# Designing a Helical Minibinder Against a Synthetase Anticodon-Binding Domain

The target is the anticodon-binding domain of a bacterial class I aminoacyl-tRNA synthetase, one of the enzymes that attach amino acids to their tRNAs; the sequence used may be one domain of a longer protein. The binder is a 63-residue helical minibinder.

Target sequence: MIVKTLQERAKTIREMAEGAAFYFRETIEYDPKAAEKFLTADSAPLFDSLAERLTALEGFTEAEIEKVFNSIMEETGLKLGKIAQPVRVALTGTTISPGIFETMEALGKEATLGRLKAASKHAMGPAGA

Starting binder sequence: SGYFARRFSNQSPDIRELAATADEGQEELIRLAGPRANDPRTQKGLRIAFRALEEKLEEYANQ

The two are predicted to dock like this:
């Protein structure tokens, strides 16, 4: 019993470390199920609109990024989760990523925009139609 | 010895083993960062990841 619990916890620790690798990769590999669900043609306008707004920011901080998300929420009526989930997949390749604003600040503007552009292109490709 | 092994050295054998596992993960992330490990943005990403690992180990240690 204790050995089984230790093995499960060790697996969790390894997965958490591996899950942070997206910070340091040049390109993102998408989890196939997450991409199928969230990188769809419906998501492409969201990625494009977000990229335009983020480009205009002078400061790329959690607070300024959050204001952009709030503006999109107000304009569209979407709740944060409807915006954040596709964006998490675009930035990290999975839906498991705490602190999306902290993540975006740490990635920086250039990497964030590049991944949003790549996700929009993926969503509009043959598989995304 | 790695950072997590030192931080959790006074814990149970199970927690110390988990800490060693976290050290392995930390070493791999630093290796992936490579020459960029000195870049301030890369260091911020590493700090976020290591804090998450530390918090998980603390959670396990309190159970």
């Amino acid at each position: 019993m204790i050995v089984k619990t230790l093995q499960e916890r060790a697996k969790t620790i390894r997965e958490m470390a591996e899950g942070a690798a997206f910070y340091f990769r040049e390109t993102i590999e998408y989890d196939p199920k997450a991409a199928e669900k969230f990188l769809t043609a419906d998501s492409a306008p969201l990625f494009d609109s977000l990229a335009e707004r983020l480009t205009a920011l002078e400061g790329f901080t959690e607070a300024e990024i959050e204001k952009v998300f709030n503006s999109i929420m107000e304009e569209t009526g979407l709740k944060l989760g409807k915006i954040a989930q596709p964006v998490r997949v675009a930035l990290t390749g999975t839906t498991i990523s705490p602190g999306i604003f902290e993540t975006m600040e740490a990635l920086g503007k250039e990497a964030t925009l590049g991944r949003l552009k790549a996700a929009s292109k993926h969503a509009m490709g043959p598989a995304g139609a | 010895s790695g950072y997590f092994a030192r931080r959790f050295s006074n814990q149970s054998p199970d927690i110390r083993e988990l800490a060693a596992t976290a050290d392995e993960g930390q070493e791999e992330l630093i290796r992936l960062a490579g020459p960029r490990a000195n870049d301030p943005r890369t260091q911020k990403g590493l700090r976020i990841a290591f804090r998450a690992l530390e918090e998980k180990l603390e959670e396990y240690a309190n159970q």

Every structure, contact and outcome described here was computed, and none was measured in a laboratory.

## The site and the starting interface

The target offered a mostly greasy helical surface with charges around it. L6, I13, M16, A17, A20 and F24 formed the nonpolar part, R9 and R14 brought positive charge, and E102 and E105 lay on a separate, acidic helix.

The binder met this surface with its second and third helices. On helix 2, D14 and L18 sat over the target's L6, L18 also reached R9 and A10, and L29 lay against A17, A20, A21 and F24. On helix 3, K44 and R51 formed salt bridges with the target's E105 and E102, while L53, K56, L57 and Y60 covered M16, I13 and R9. Each candidate below was compared with the best design so far, called the reference.

## T42V/L46R/Y60L

These changes all fell on helix 3 of the binder. In the reference, T42 and L46 rested on the target's F24, and Y60, near the helix end, covered R9 and I13. The candidate replaced them with valine, arginine and leucine.

The combination was strongly disfavored by the calculation, and the reference stayed in place. The model gave no reliable placement for the altered binder, so there were no new contacts to read. Placing a charged arginine where leucine had met an aromatic ring may have hurt, but the three changes cannot be separated.

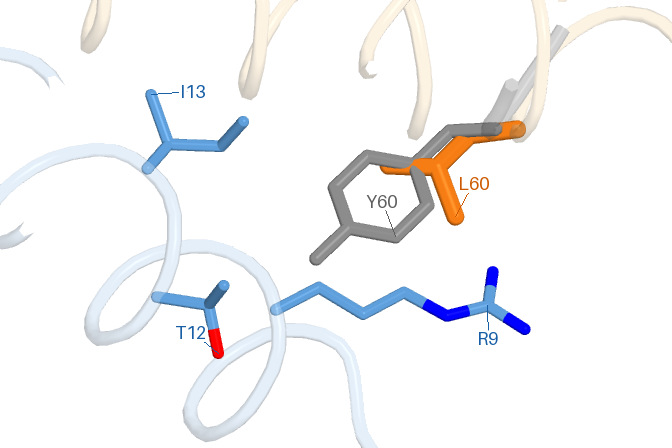
Close-up of Y60L, with the old side chain in gray, the new one in orange and the target's R9, T12 and I13 in blue. Only one of the repeated predictions is pictured each time, with dashes for its possible hydrogen bonds; only those that persist from model to model count as bonds in the text.

## L53Y/E59K

L53, in the middle of helix 3, packed against the target's M16. E59, further along, had no lasting contact with the target. The candidate put tyrosine at 53 and lysine at 59.

The predicted effect was negative, and the reference was kept. Yet Y53 touched more than L53 had: it packed on I13, M16 and A17, and its side chain hydrogen-bonded to the backbone of A17. K59 still met nothing. Elsewhere, K56 and L57 lost their packing on I13, and T21 lost R14, while L18 gained I13 and R41 gained G108. The larger tyrosine may have displaced its neighbors.

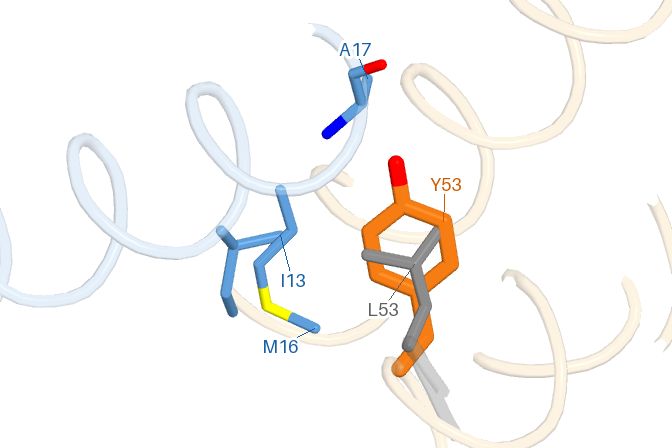
Close-up of L53Y from the L53Y/E59K candidate, beside the target's I13, M16 and A17.

## L53Y

This candidate carried the tyrosine alone, again replacing the leucine that packed on the target's M16.

The calculation disfavored it too, so the reference did not change. Tyrosine at 53 was therefore enough for a worse prediction without any help from E59K. Y53 made the same contacts as before, including the side-chain hydrogen bond to the backbone of A17, and the only loss elsewhere was T21's packing on R14. That small loss does not clearly explain the result. The lesson is that a longer contact list is not necessarily a better interface.

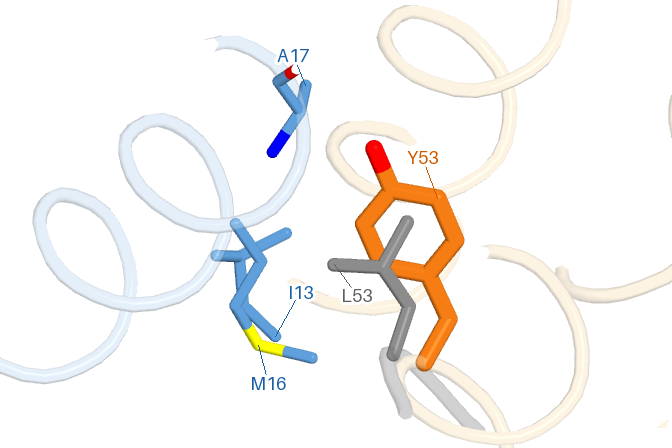
Close-up of the single change L53Y, with the target's I13, M16 and A17.

## L18Q/L46F/Y60N

L18 on helix 2 covered the target's L6, R9 and A10. L46 sat on F24, and Y60 on R9 and I13. Here they became glutamine, phenylalanine and asparagine.

The predicted effect was negative, and the reference was retained. Q18 kept R9 and picked up I13 but let go of L6 and A10. F46 still packed on F24, while N60 made only marginal contact with R9 and I13. D14 gained a salt bridge with R9, and L32 gained packing on F24, yet neither rescued the prediction. A plausible reason is that two polar side chains replaced larger or greasier ones over a nonpolar surface, though the shares of the three changes are unknown.

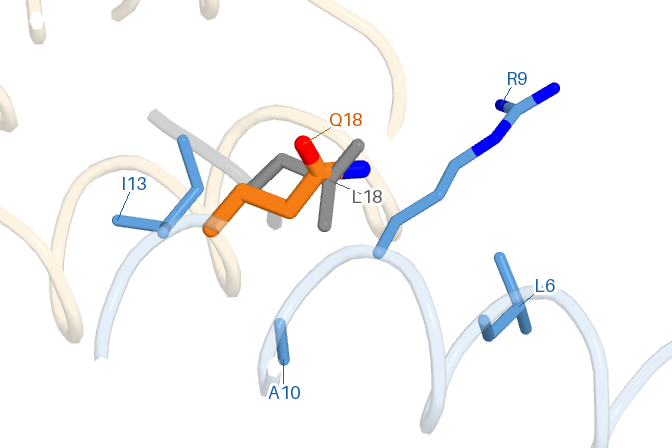
Close-up of L18Q, with the target's L6, R9, A10 and I13.

## S9K

S9 lay in a loop before helix 2 and had no lasting contact with the target. Lysine replaced it.

The calculation saw essentially no difference, and the reference was left as it was. K9 did not reach the target either, which fits the flat result: an added charge has little to act on when nothing is near it.

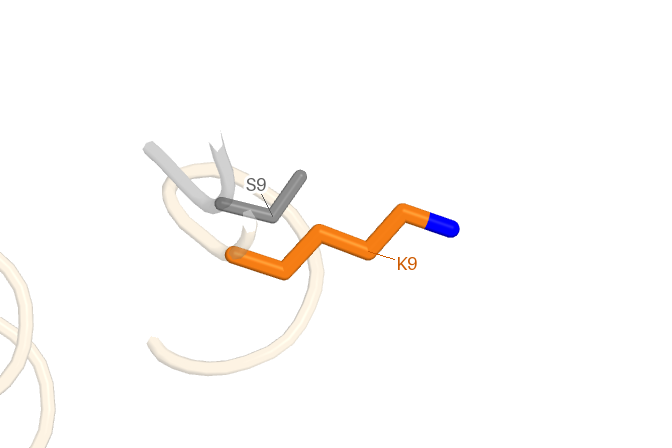
Close-up of S9K, where no target residue is close enough to be drawn.

## L32F/R41H/Y60V

L32 on helix 2 packed on the target's A21. R41, at the start of helix 3, made only marginal contact with A106, L107 and G108, and Y60 covered R9 and I13. The candidate introduced phenylalanine, histidine and valine.

It was disfavored by the calculation, and the reference held. F32 spread over A21, F24 and R25, and H41 packed on G108, but V60 kept only R9 and lost I13. The smaller side chain at 60 may have uncovered part of the surface, although the other two changes could also have contributed.

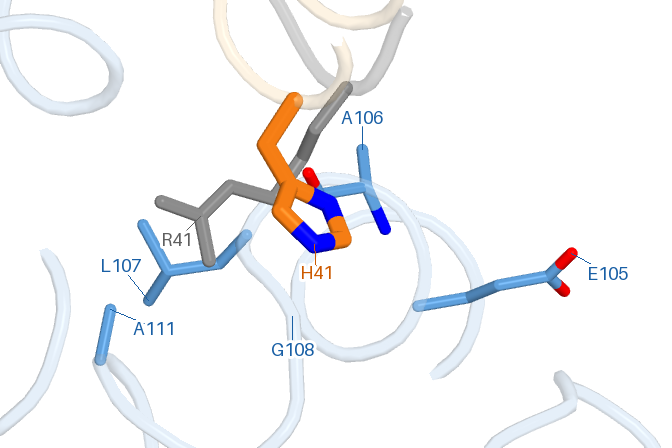
Close-up of R41H, with the target's E105, A106, L107, G108 and A111.

## E17I/R36D/R41K

E17 on helix 2 only grazed the target's L6. The side chain of R36, in the loop between the helices, hydrogen-bonded to the backbone of F24. R41 made its marginal contacts with A106, L107 and G108. They became isoleucine, aspartate and lysine.

The predicted effect was close to zero, so the reference remained. I17 now packed on L6, but D36 had no lasting contact, K41 made only marginal contact with A106, and L53 lost M16. A gain at 17 may have been offset by the losses, but this candidate alone could not show that.

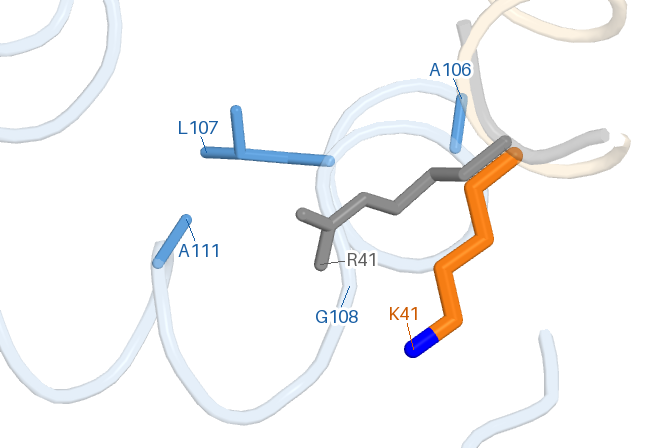
Close-up of R41K, with the target's A106, L107, G108 and A111.

## D14E/A52E/L53H

D14, at the start of helix 2, packed on the target's L6. On helix 3, A52 came only marginally near M16, and L53 packed on M16. The candidate placed glutamate at 14 and 52 and histidine at 53.

This combination was favored by the calculation and became the new reference. E14 kept L6 and added a salt bridge with R9, E52 packed on P98, and H53 packed on M16 and A17 while its side chain hydrogen-bonded to the backbone of I13. L57 lost its packing on I13. Glutamate is longer than aspartate with the same charge, which may have helped it pair with R9. How much each change contributed is unresolved.

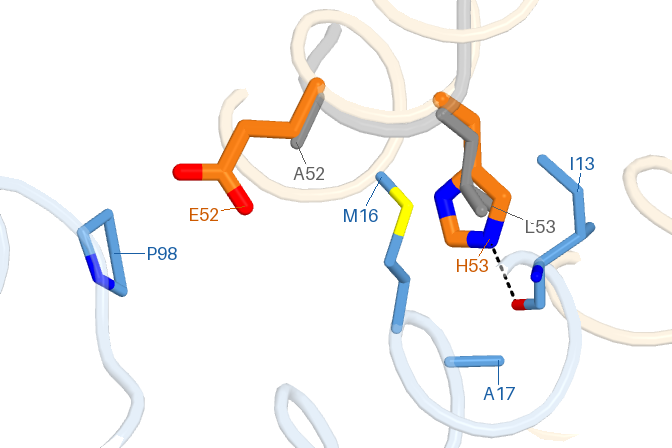
Close-up of L53H and A52E, with the target's I13, M16, A17 and P98.

## E17I

In the new reference, E17 still made only marginal contact with the target's L6. This candidate replaced it with isoleucine and altered nothing else.

The calculation favored the change, and it was carried forward into the reference. I17 packed on L6. The likely reason is simple: a nonpolar side chain suits a leucine better than a charged one does.

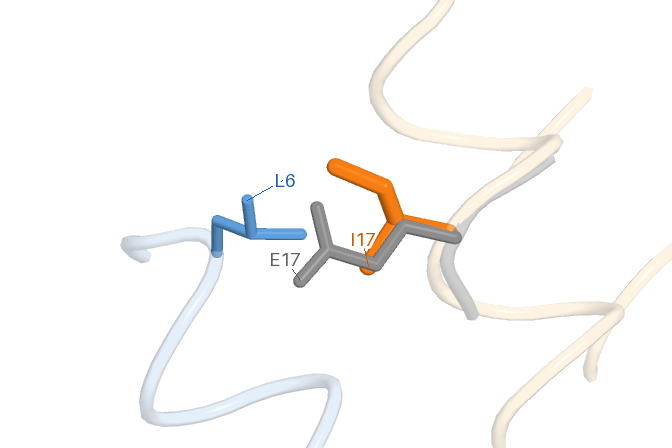
Close-up of E17I, with the target's L6.

## G45F/H53Y

G45 on helix 3 lay close to the target's Y23, F24 and A106 but, having no side chain, made only marginal contact. H53 packed on I13, M16 and A17 and hydrogen-bonded through its side chain to the backbone of I13. They became phenylalanine and tyrosine.

The pair was strongly disfavored by the calculation, and the reference was unchanged. F45 packed broadly, on A20, F22, Y23, F24 and A106. Y53 kept M16 and A17 and moved its side-chain hydrogen bond to the backbone of A17. R36 gained F24 and T42 gained Y23, while L29 lost A17 and K44 lost A106. The contacts do not say which change did the damage, though tyrosine at 53 had also been disfavored when it replaced leucine.

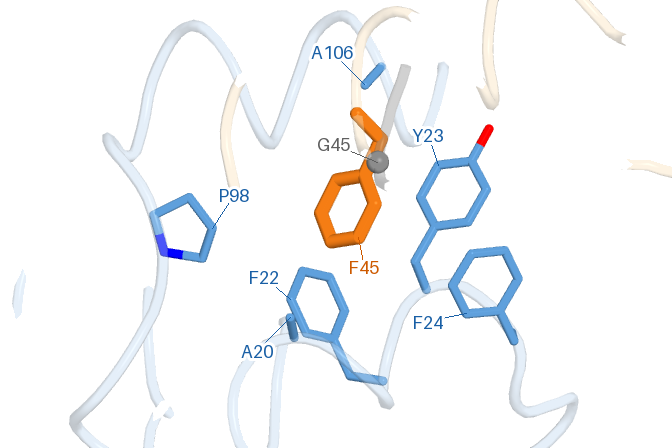
Close-up of G45F, with the target's A20, F22, Y23, F24, P98 and A106.

## G45F/A49M

G45 again started from marginal contact with the target's Y23, F24 and A106. A49, one turn further along helix 3, made marginal contact with A20. Phenylalanine and methionine took their places.

The predicted effect was positive, and this candidate became the reference. F45 made the same broad contacts as before, and M49 packed on A20. The backbones of R41 and T42 now hydrogen-bonded to Y23, and L18 gained I13. In exchange, L29 and L46 lost F24, and H53 lost its hydrogen bond to I13. Two larger nonpolar side chains probably filled space over a nonpolar, aromatic patch. F45 was thus acceptable in this setting, but whether it needed M49 is unknown.

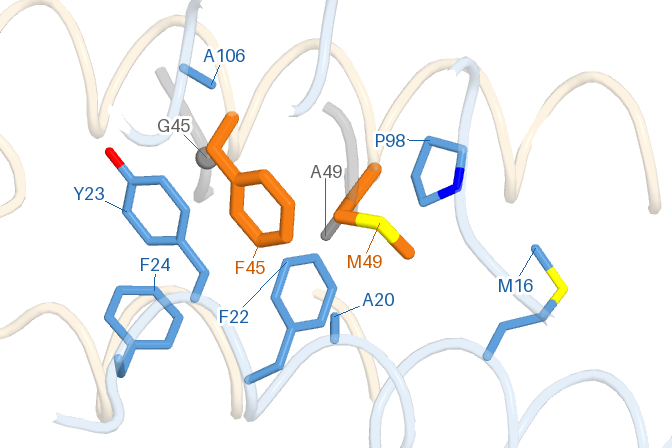
Close-up of G45F and A49M, with the target's M16, A20, F22, Y23, F24, P98 and A106.

## E14L

E14 packed on the target's L6 and held the salt bridge with R9. Leucine replaced it.

The calculation strongly disfavored this single change, and the reference stood. L14 had no lasting contact with the target at all. L18 lost I13 and K44 lost A106, while M49 gained P98. Leucine cannot pair with R9, so the lost charge is the likely reason.

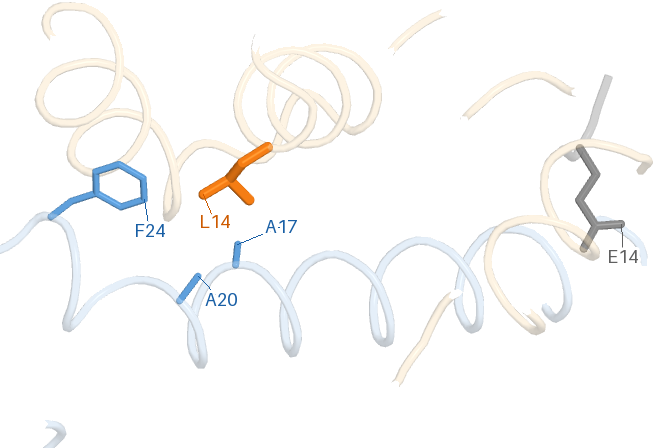
Close-up of E14L, with the old binder laid onto the new pose and the target's A17, A20 and F24 drawn.

## E14T/I17Y/K44E

E14 held L6 and R9 of the target, I17 packed on L6, and K44, on helix 3, packed on E105 and A106 and formed a salt bridge with E105. The candidate changed them to threonine, tyrosine and glutamate.

The predicted effect was strongly negative, and the reference was kept. T14 made only marginal contact with L6, Y17 still packed there, and E44 had no lasting contact. L18 lost I13, and R41 lost A106 and its backbone hydrogen bond to Y23; T21 gained R14, and L29 gained A21 and F24. Both salt bridges disappeared, which probably mattered, but the effect cannot be divided among the changes.

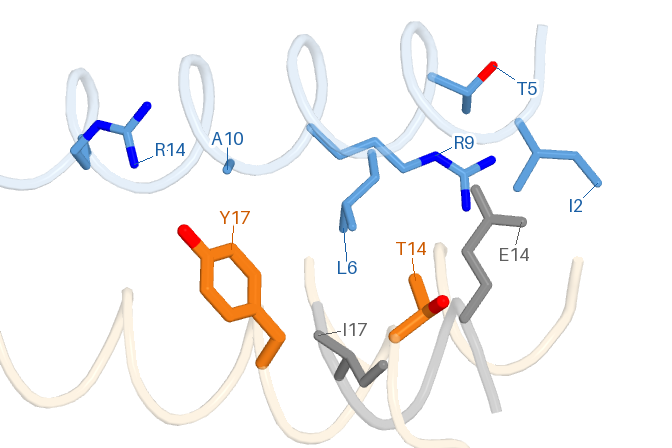
Close-up of E14T and I17Y, with the target's I2, T5, L6, R9, A10 and R14.

## E14A/T42M/L57F

E14 made its usual contacts with the target's L6 and R9. T42 packed on Y23 and hydrogen-bonded to it through its backbone, and L57 made marginal contact with I13. Alanine, methionine and phenylalanine replaced them.

This candidate was strongly disfavored by the calculation, leaving the reference in place. The model could not place the binder reliably, so no new contacts can be described. Alanine removes the charge that paired with R9, a plausible contributor alongside two untested enlargements.

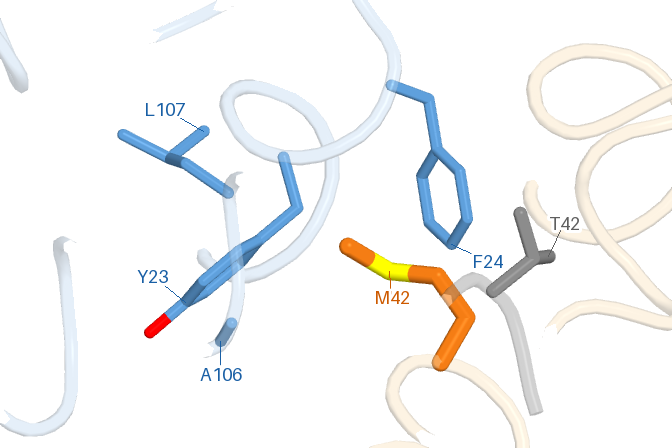
Close-up of T42M, with the target's Y23, F24, A106 and L107.

## T21I/H53V

T21 on helix 2 packed on the target's I13, and H53 packed on M16. They became isoleucine and valine.

The calculation strongly disfavored the pair, and the reference was retained. I21 packed on A10 and R14 instead of I13, and V53 packed on M16 and A17. M49 gained P98, and K56 and L57 gained I13. R41 lost G108 and its backbone hydrogen bond to Y23, and K44 lost its packing on E105. With gains and losses this mixed, the contacts do not explain so large an effect.

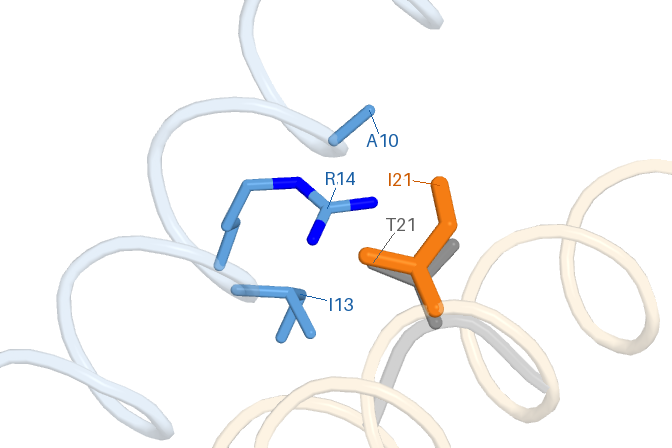
Close-up of T21I, with the target's A10, I13 and R14.

## K56E

K56, late in helix 3, packed on the target's M16. Glutamate replaced it.

The predicted effect was negative, and the reference was not replaced. E56 formed a salt bridge with K4 and packed on T12 and M16, but the whole pose shifted. E14 lost both L6 and R9, and L18 lost L6, while I17 gained I13, and L18 and T21 gained A17. The new charge pair probably did not repay the loss of the older one.

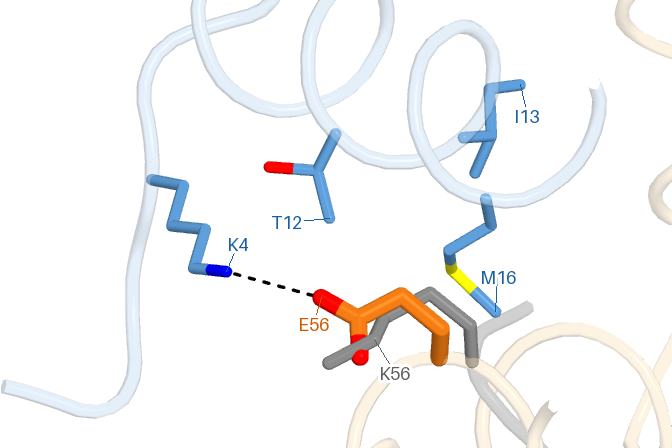
Close-up of K56E, with the old binder laid onto the new pose and the target's K4, T12, I13 and M16 drawn.

## The best design

The best candidate overall was the one that added G45F/A49M. Relative to the start it carried D14E/E17I/G45F/A49M/A52E/L53H, and the calculation favored it strongly over the starting design, with a confidently predicted interface.

Final binder sequence: SGYFARRFSNQSPEIRILAATADEGQEELIRLAGPRANDPRTQKFLRIMFREHEEKLEEYANQ

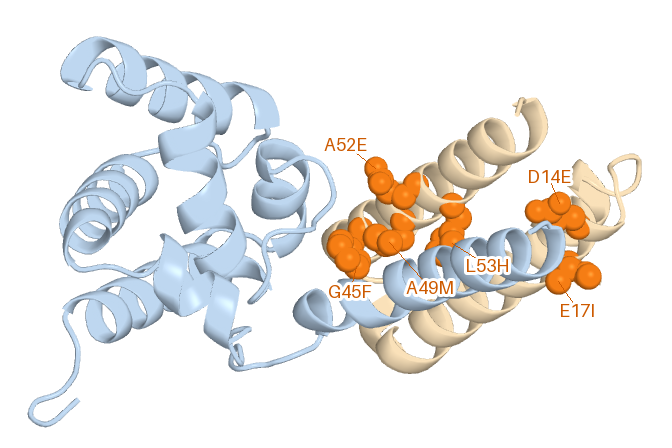
The whole final complex, with the target in pale blue, the binder in pale orange and the side chains that differ from the start shown as orange spheres.

## What this target wants from a binder

The predictions favor a nonpolar helical face framed by well-placed charges. At the start of helix 2, position 14 should be glutamate, reaching the target's R9 and L6: leucine alone was strongly disfavored, and threonine and alanine fared no better in combinations. Position 17 should be nonpolar, with isoleucine over L6 the clearest single gain.

On helix 3, the predictions favor a large aromatic at 45, against A20, F22, Y23, F24 and A106, together with methionine at 49 against A20; the two were favored only as a pair. K44 and R51 match the acidic E105 and E102. Reversing the charge at 44 was tried only within a strongly disfavored combination, and R51 was never changed. E52 packs on P98 but sits near the like charge of E102, so it deserves a separate test.

At 53, histidine arrived in a favored combination. Tyrosine is best avoided, since it was disfavored alone against leucine, and valine did poorly alongside T21I. Y60 is worth keeping over R9 and I13, because leucine, asparagine and valine all appeared in disfavored candidates, though never alone. Lysine is preferred to glutamate at 56. Above all, a change should be judged by what the whole interface keeps, not just by the contacts it adds.